# A nanobody against a thioredoxin-like protein from Aquificaceae

The binder covered a surface made of several loops and adjoining helices, where exposed hydrophobic side chains lay beside a cluster of aspartates. The target was a thioredoxin-like fold domain-containing protein from Aquificaceae, possibly one domain of it.

Target sequence: MVVELVESNFCPKCAAVKERVEKVAREMGVEVRLLDPIDDADRIVKLGILTSPAVVVNGKVKFAGVIPTEEKIRQAIEEELS

Starting nanobody: QVQLVESGGGVVQPGRSLRLSCAASGSTSSINLMGWYRQAPGKQRELVASIKTRDGSTNYADSVKGRFTISRDNSKNTMYLQMNSLKPEDTAVYYCYAFSLIYRGDDYFLIAVYWGQGTQVTVSS

The two are predicted to dock like this:
Amino acid sequence: MVVELVESNFCPKCAAVKERVEKVAREMGVEVRLLDPIDDADRIVKLGILTSPAVVVNGKVKFAGVIPTEEKIRQAIEEELS
Amino acid sequence: QVQLVESGGGVVQPGRSLRLSCAASGSTSSINLMGWYRQAPGKQRELVASIKTRDGSTNYADSVKGRFTISRDNSKNTMYLQMNSLKPEDTAVYYCYAFSLIYRGDDYFLIAVYWGQGTQVTVSS
């Protein structure tokens, strides 16, 4: 299982989400993959993502355009582990 | 805001070549990436090739590497796909697309994707 995060250097919301996602994923032993909006455009188009930041678990967009709490991020990952 | 019009599709024999064109109009200065997707009957739409507008770097699907070449004429807002050594498996509707990042202040970005109507390419013996 991999958690994917759509972010860029010019996105403060993305930085906040990245911090929380990386912390929760480390605690849960799951990999985080960062998606660059240009280099990973094909993946982003396939996922239907239209805003940053975006958090994807098991190919499902869990959060877009918001900064979820650590607990909500944990719940989103747990939903896909079962 | 961005309109894309494809041309150049047709019916050709295996081993022949076609050149697709995609003319972009509207807010074209905001485009970060242009490219081609294709969709064969009963299959999912797949990436063929893309080109970054800033530095011209390209990306190709493995199935077309060495046979297809994407290029862009910045002065005419037109992108091209040169398709050489065509095979029956290249038969598909080819869609031009454009991809733009729209930064909203110093906060987040939106992603805008624009699609052409598609042009049919048929490779048959």
């Amino acid at each position: 299982m991999v958690v994917e995060l759509v972010e860029s250097n010019f996105c403060p919301k993305c930085a906040a989400v990245k911090e929380r996602v990386e912390k929760v994923a480390r605690e849960m032993g799951v990999e985080v993959r960062l998606l660059d909006p240009i280099d990973d455009a094909d993946r982003i188009v396939k996922l239907g993502i239209l805003t940053s930041p975006a958090v994807v678990v098991n190919g499902k967009v869990k959060f877009a355009g918001v900064i979820p709490t650590e607990e909500k991020i944990r719940q989103a990952i747990e939903e896909e582990l079962s | 805001q961005v309109q894309l019009v494809e041309s150049g599709g047709g019916v050709v024999q295996p081993g022949r070549s076609l050149r697709l064109s995609c003319a972009a109009s509207g807010s074209t200065s905001s485009i970060n990436l242009m490219g081609w997707y294709r969709q064969a009957p009963g299959k999912q739409r797949e990436l063929v090739a893309s080109i970054k507008t800033r530095d011209g770097s390209t990306n190709y699907a493995d199935s077309v590497k060495g046979r297809f070449t994407i290029s862009r004429d910045n002065s005419k807002n037109t992108m091209y796909l040169q398709m050489n050594s065509l095979k029956p498996e290249d038969t598909a509707v080819y869609y031009c697309y454009a991809f733009s990042l729209i930064y909203r202040g110093d906060d987040y970005f939106l992603i805008a994707v624009y699609w052409g109507q598609g042009t049919q390419v048929t490779v048959s013996s």

All structures and changes in binding were computed, and none was measured. Numbering runs sequentially along each chain, without an antibody scheme. A script made each mutant from the running best, always with several substitutions in the binder at once, so individual effects could only be inferred.

## CDR1 and CDR3 at the target loops

Asn32→Asp in CDR1, with Leu101→Ile and Tyr103→Arg in CDR3, gave weaker predicted binding than the starting design. Binder position 32 still touched target Ile38, and Ile101 added a contact with target Phe10. Arg103 also lay against that ring but lacked the tyrosine's hydrogen bond to target Ser8, a possible cost.

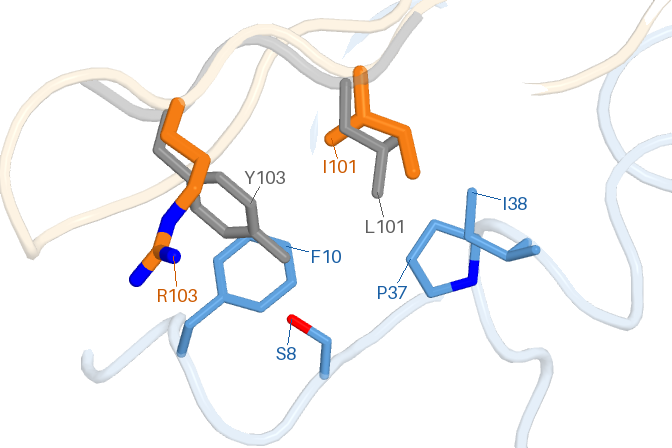
Leu101→Ile and Tyr103→Arg are shown with target Ser8, Phe10, Pro37 and Ile38, with old side chains gray, new ones orange and target residues blue. The close-ups each come from a single predicted structure, whose polar contacts are dashed; a bond that most other predictions lack is treated as absent in the text.

With Leu110→Tyr, Ile111→Leu and Val113→Met in CDR3, the modelled interaction got much weaker. Binder Leu110 had touched target Thr51, Ile111 had paired its backbone with target Leu50, and Val113 had grazed target Val45. The mutant could not be placed reliably, leaving the cause unclear.

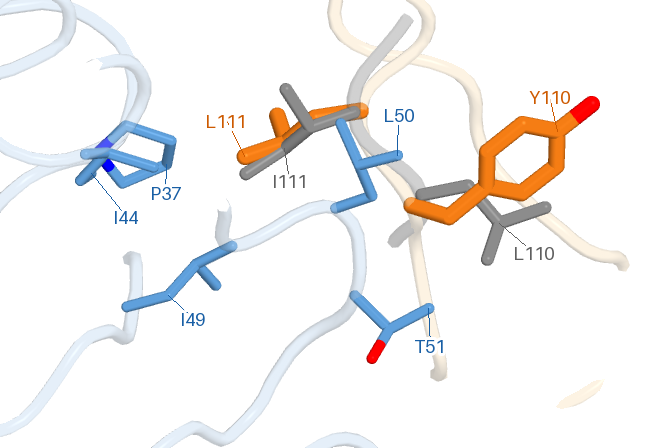
Ile111→Leu and Leu110→Tyr are shown near target Ile49, Leu50 and Thr51.

Phe109→Glu and Ile111→Leu also made predicted binding much weaker. Binder Phe109 had nestled among target Val6, Glu7, Cys11, Pro37 and Ser52. Putting a charge in place of that ring may have cost packing, but no dependable complex emerged.

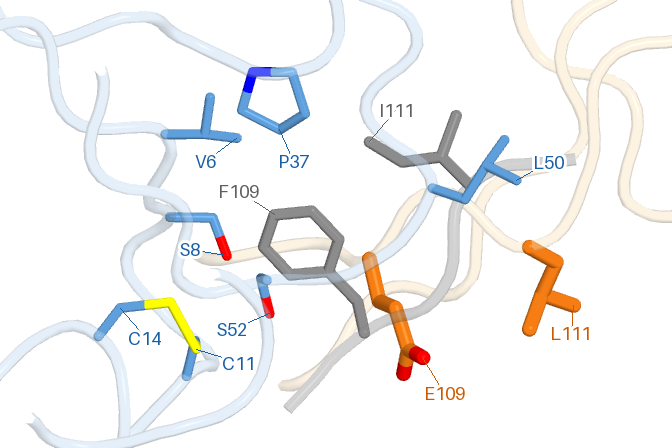
Phe109→Glu and Ile111→Leu are overlaid on the earlier pose, near target Val6, Cys11, Pro37 and Leu50.

When Phe109→Glu was paired with Lys52→Arg in CDR2, the modelled interaction again got much weaker. Binder Lys52 had formed a salt bridge with target Asp39. Arginine preserved the charge, but the mutant's position was too uncertain to show whether the bridge survived.

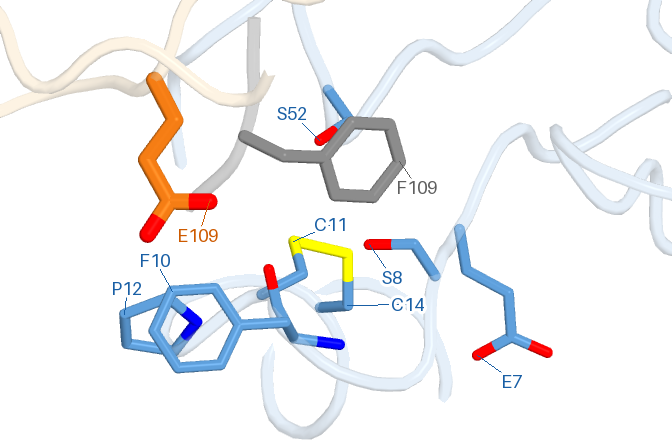
Phe109→Glu is shown with target Ser8, Cys11 and Ser52.

Predicted binding was stronger with Phe99→Leu, Tyr108→Phe and Phe109→Glu, all in CDR3, and this mutant became the running best. Leu99 gave up most of the phenylalanine's packing around target Pro37. However, Phe108 reached beyond target Lys13, the tyrosine's only partner, to Ser52, Pro53, Gly65, Val66 and Ile67. Binder Glu109 hydrogen-bonded to target Ser8 and Ser52 and kept the backbone pairing with Ser52. The glutamate's value thus seemed to depend on its companions, perhaps because Phe108 supplied hydrophobic contact elsewhere.

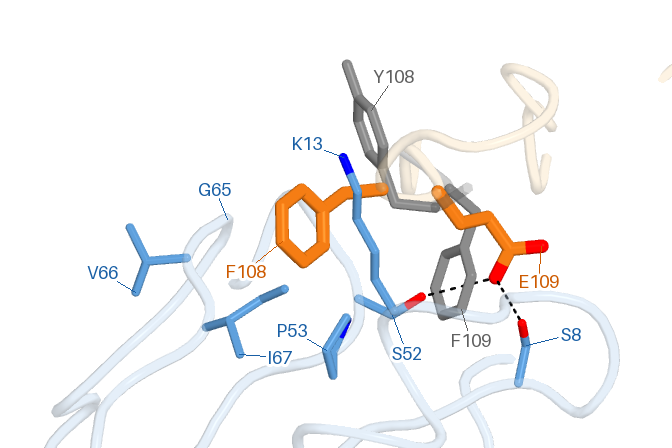
Phe109→Glu and Tyr108→Phe are shown with target Ser8, Lys13, Ser52, Pro53 and Val66.

## CDR3 across target Pro37 and Leu50

Tyr103→Arg, Ile111→Leu and Val113→Met left predicted binding much weaker. The replaced side chains had rested on target Phe10, the patch around Pro37 and Leu50, and Val45, respectively. Without a trustworthy model, the loss could not be traced to any of them.

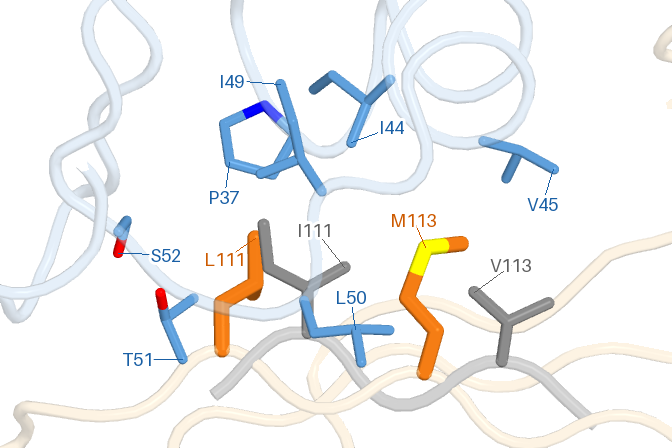
Ile111→Leu and Val113→Met are shown near target Pro37, Ile44, Val45 and Leu50.

The modelled interaction got much weaker with Leu99→Trp and Leu110→Val. Both binder leucines had made only marginal contact, the first near target Pro37 and the second near Leu50 and Thr51. Tryptophan may have been too bulky, although no reliable arrangement was found to confirm this.

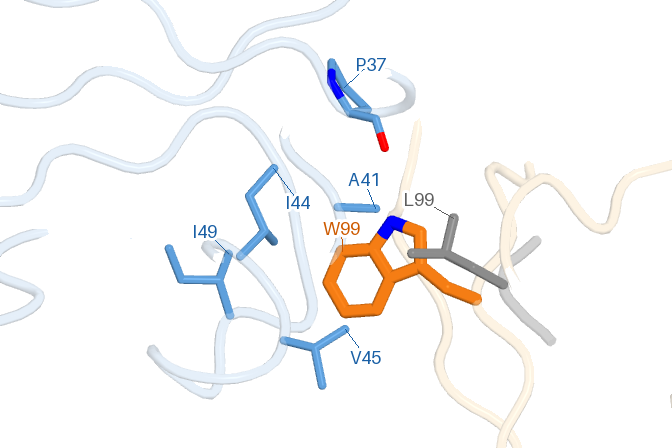
Leu99→Trp is shown with target Pro37, Ala41, Ile44 and Val45.

Leu99→His, Tyr103→His and Ile111→Ala together gave much weaker predicted binding and no convincing complex. Binder Ile111 had packed against target Pro37, Ile44, Leu50 and Thr51. Alanine probably could not fill that space, while the histidines brought polarity to largely greasy surfaces.

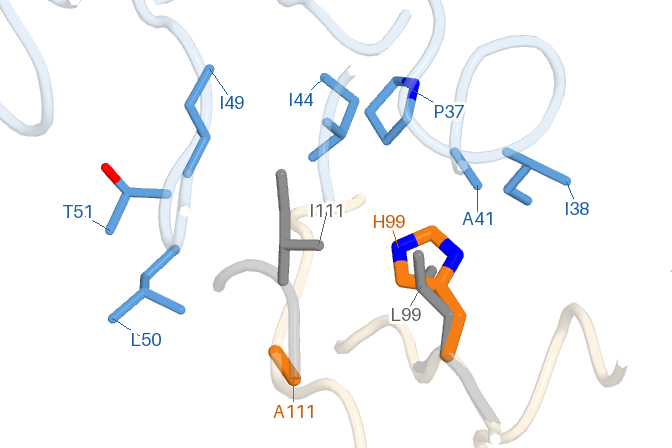
Ile111→Ala and Leu99→His are overlaid on the earlier pose, near target Pro37, Ile44 and Leu50.

With Leu33→Gly in CDR1 and Leu110→Tyr, the modelled interaction got stronger, and both were carried forward. Gly33 largely gave up contact with target Ile38, while Tyr110 settled on target Thr51, which the leucine had only brushed. Binder framework residue Tyr37 gained hydrogen bonds to the backbone of target Asp39, Ala41 and Asp42. Removing the side chain at 33 may have let the framework sit differently.

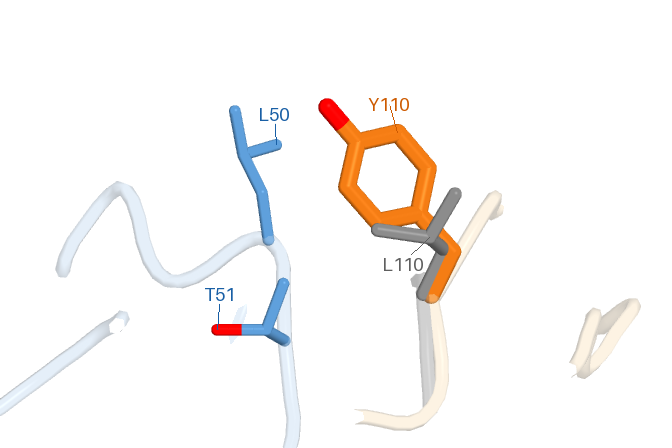
Leu110→Tyr is shown with target Leu50 and Thr51.

Predicted binding became much weaker after Leu99→Asp and Tyr103→Lys. Asp99 still touched target Pro37 and Ile38, but these nonpolar partners offered nothing to offset its charge. Lys103 scarcely reached target Phe10, whereas the tyrosine had covered both Phe10 and Pro12.

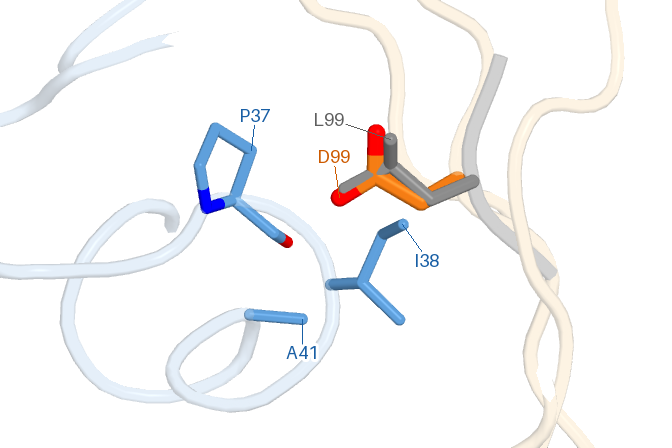
Leu99→Asp is shown with target Pro37, Ile38 and Ala41.

Tyr110→Leu with Ile111→Gln made the modelled interaction much weaker. The binder shifted, and Leu110 left target Thr51 to take over the backbone pairing with target Leu50. Gln111 held no stable contact, suggesting that a polar amide poorly suited the isoleucine's hydrophobic site.

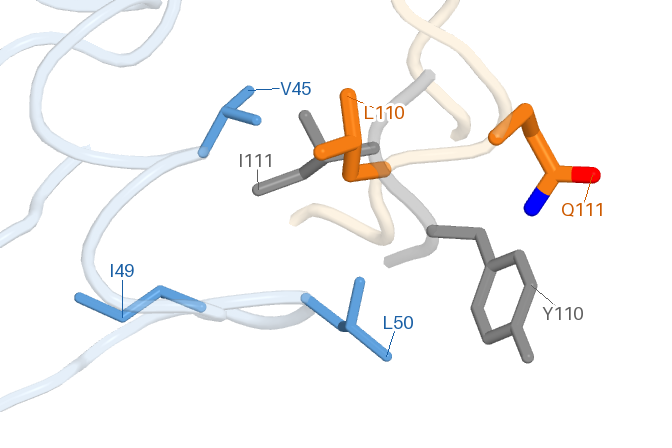
Ile111→Gln and Tyr110→Leu are shown near target Val45, Ile49 and Leu50, with the old binder overlaid on the new pose.

Gly33→Met, Tyr103→Asn and Ile111→Thr yielded weaker predicted binding. The binder again moved. Met33 met target Ala41 and Asp42, Asn103 lost the tyrosine's contacts, and Thr111 paired with the backbone of target Ser52 instead of Leu50. Binder Tyr37 lost its bonds to the target backbone, consistent with a benefit from leaving room at position 33.

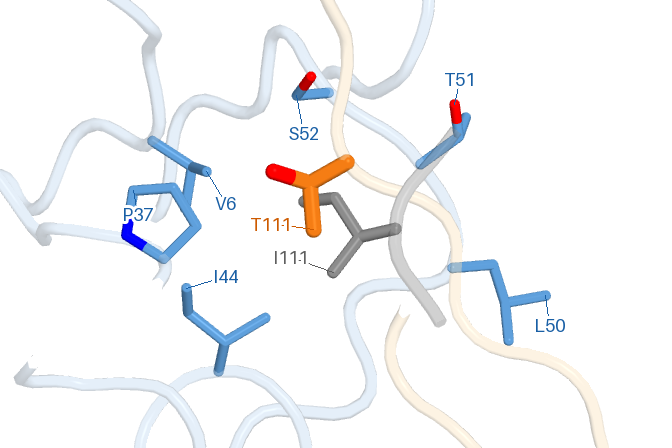
Ile111→Thr is shown with target Pro37, Leu50, Thr51 and Ser52.

For Phe108→Tyr with Tyr110→Ile, predicted binding was much weaker. Tyr108 kept target Thr51 and Gly65 but lost Val66 and Ile67, perhaps because its hydroxyl fitted poorly there. Ile110 left target Thr51 and only grazed Leu50.

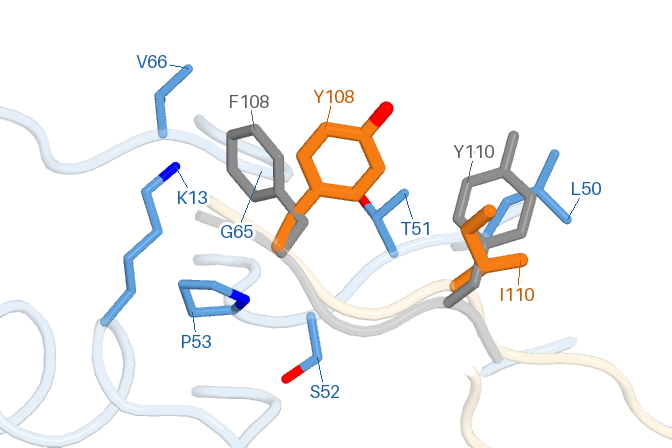
Phe108→Tyr and Tyr110→Ile are shown with target Leu50, Thr51, Gly65 and Val66.

## CDR2 at the aspartates, and the CDR3 aromatics

Lys52→Arg, Ile111→Leu and Val113→Met made the modelled interaction stronger, giving a new running best. Binder Lys52 had by then been bridging only target Asp36, whereas arginine's broad guanidinium group engaged both Asp36 and Asp39. Leu111 retained the isoleucine's contacts, and Met113 exchanged target Ala41 for Ile44 while keeping Val45. Each substitution had earlier appeared in much weaker mutants, so context evidently mattered.

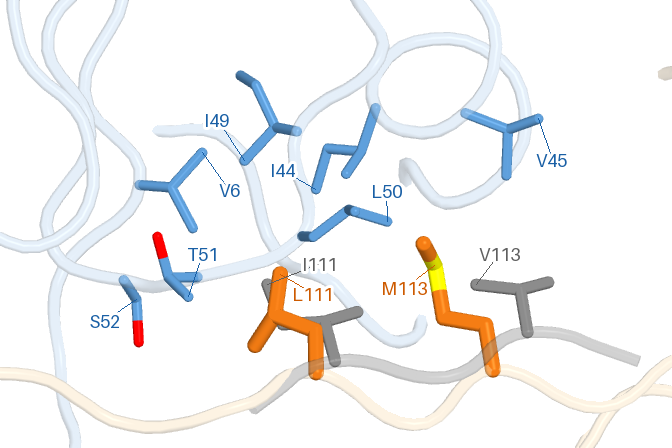
Ile111→Leu and Val113→Met are shown with target Ile44, Val45, Leu50 and Thr51.

Ser50→Ala and Asn59→Asp in CDR2, with Phe108→Trp, produced much weaker predicted binding. Binder Ser50 and Asn59 had both hydrogen-bonded to target Asp39. Alanine could not donate that bond, aspartate probably repelled the target's carboxylate, and tryptophan may have crowded target Thr51 and Gly65. No reliable model was available to test these explanations.

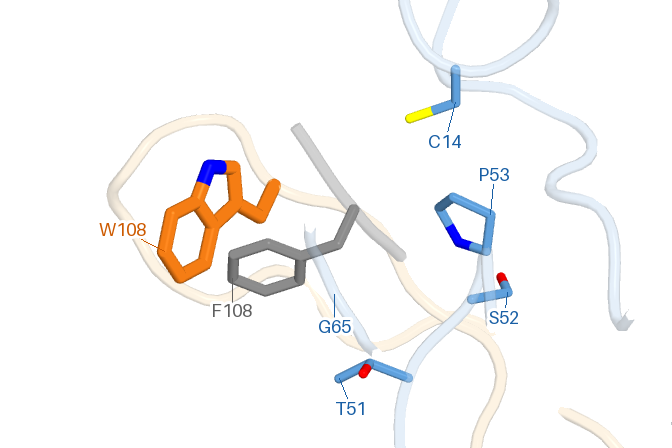
Phe108→Trp is overlaid on the earlier pose, near target Thr51, Pro53 and Gly65.

The modelled interaction got much weaker with Tyr103→Phe, Asp106→Ser and Phe108→Ile, and the binder's placement became uncertain. Binder Tyr103 had covered target Phe10, Cys11 and Pro12, while Asp106 had hardly touched the target. Losing the hydroxyl at 103 or the ring at 108 could have been responsible.

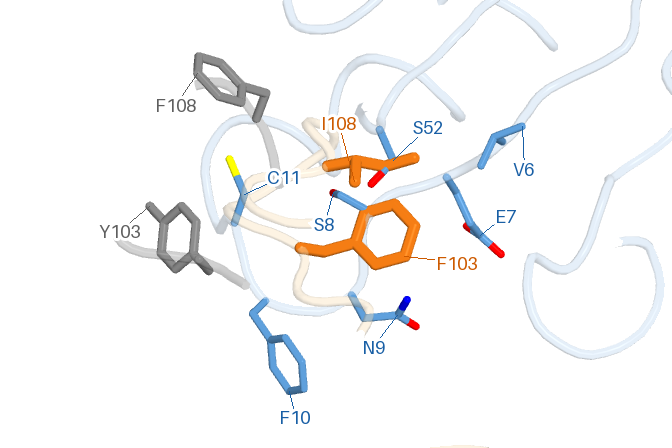
Phe108→Ile and Tyr103→Phe are overlaid on the earlier pose, near target Phe10, Cys11 and Ser52.

After Arg52→Lys, Leu99→Tyr and Tyr103→Arg, predicted binding was much weaker. Lys52 kept the salt bridge to target Asp36 but lost Asp39 and Ile38. Tyr99 touched the same residues as leucine, and Arg103 lost target Phe10. The losses at binder positions 52 and 103 offered the likeliest explanation.

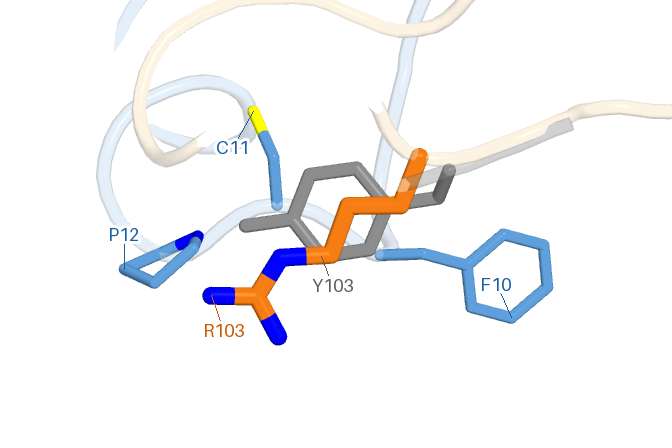
Tyr103→Arg is shown with target Phe10, Cys11 and Pro12.

## The whole interface

The best design carried Leu33→Gly, Lys52→Arg, Phe99→Leu, Tyr108→Phe, Phe109→Glu, Leu110→Tyr, Ile111→Leu and Val113→Met. Its predicted binding was much stronger than at the start, and its interface was modelled with confidence.

Final nanobody: QVQLVESGGGVVQPGRSLRLSCAASGSTSSINGMGWYRQAPGKQRELVASIRTRDGSTNYADSVKGRFTISRDNSKNTMYLQMNSLKPEDTAVYYCYALSLIYRGDDFEYLAMYWGQGTQVTVSS

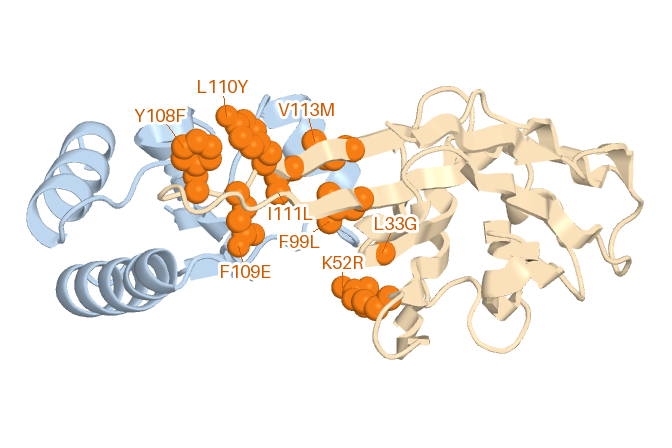
The final complex is shown with the target pale blue, the binder pale orange and side chains that differ from the start as orange spheres.

At target Asp36 and Asp39, the predictions favored positive charge and hydrogen-bond donors, supplied by binder Arg52, Ser50 and Asn59. Binder Arg45 bridged target Asp42, and binder Tyr37 bonded to the nearby backbone, possibly helped by glycine at 33.

The hydrophobic patch of target Pro37, Ile38, Ile44, Val45 and Leu50 suited aliphatic side chains, namely binder Leu99, Leu111 and Met113. Aromatics were favored at binder Tyr103, over target Phe10, and at Phe108 and Tyr110, beside target Thr51. Binder Glu109 bonded to the backbone of target Asn9, Phe10 and Cys11, but was favored only once Leu99 and Phe108 accompanied it. Backbone pairing with target Leu50 and Ser52 anchored CDR3.

The predictions argued against polar or very large residues at binder position 99, small or polar ones at 111, negative charge facing target Asp39, and replacing binder Tyr103 or Phe108. Since no substitution was tested alone, these preferences apply most safely in combination.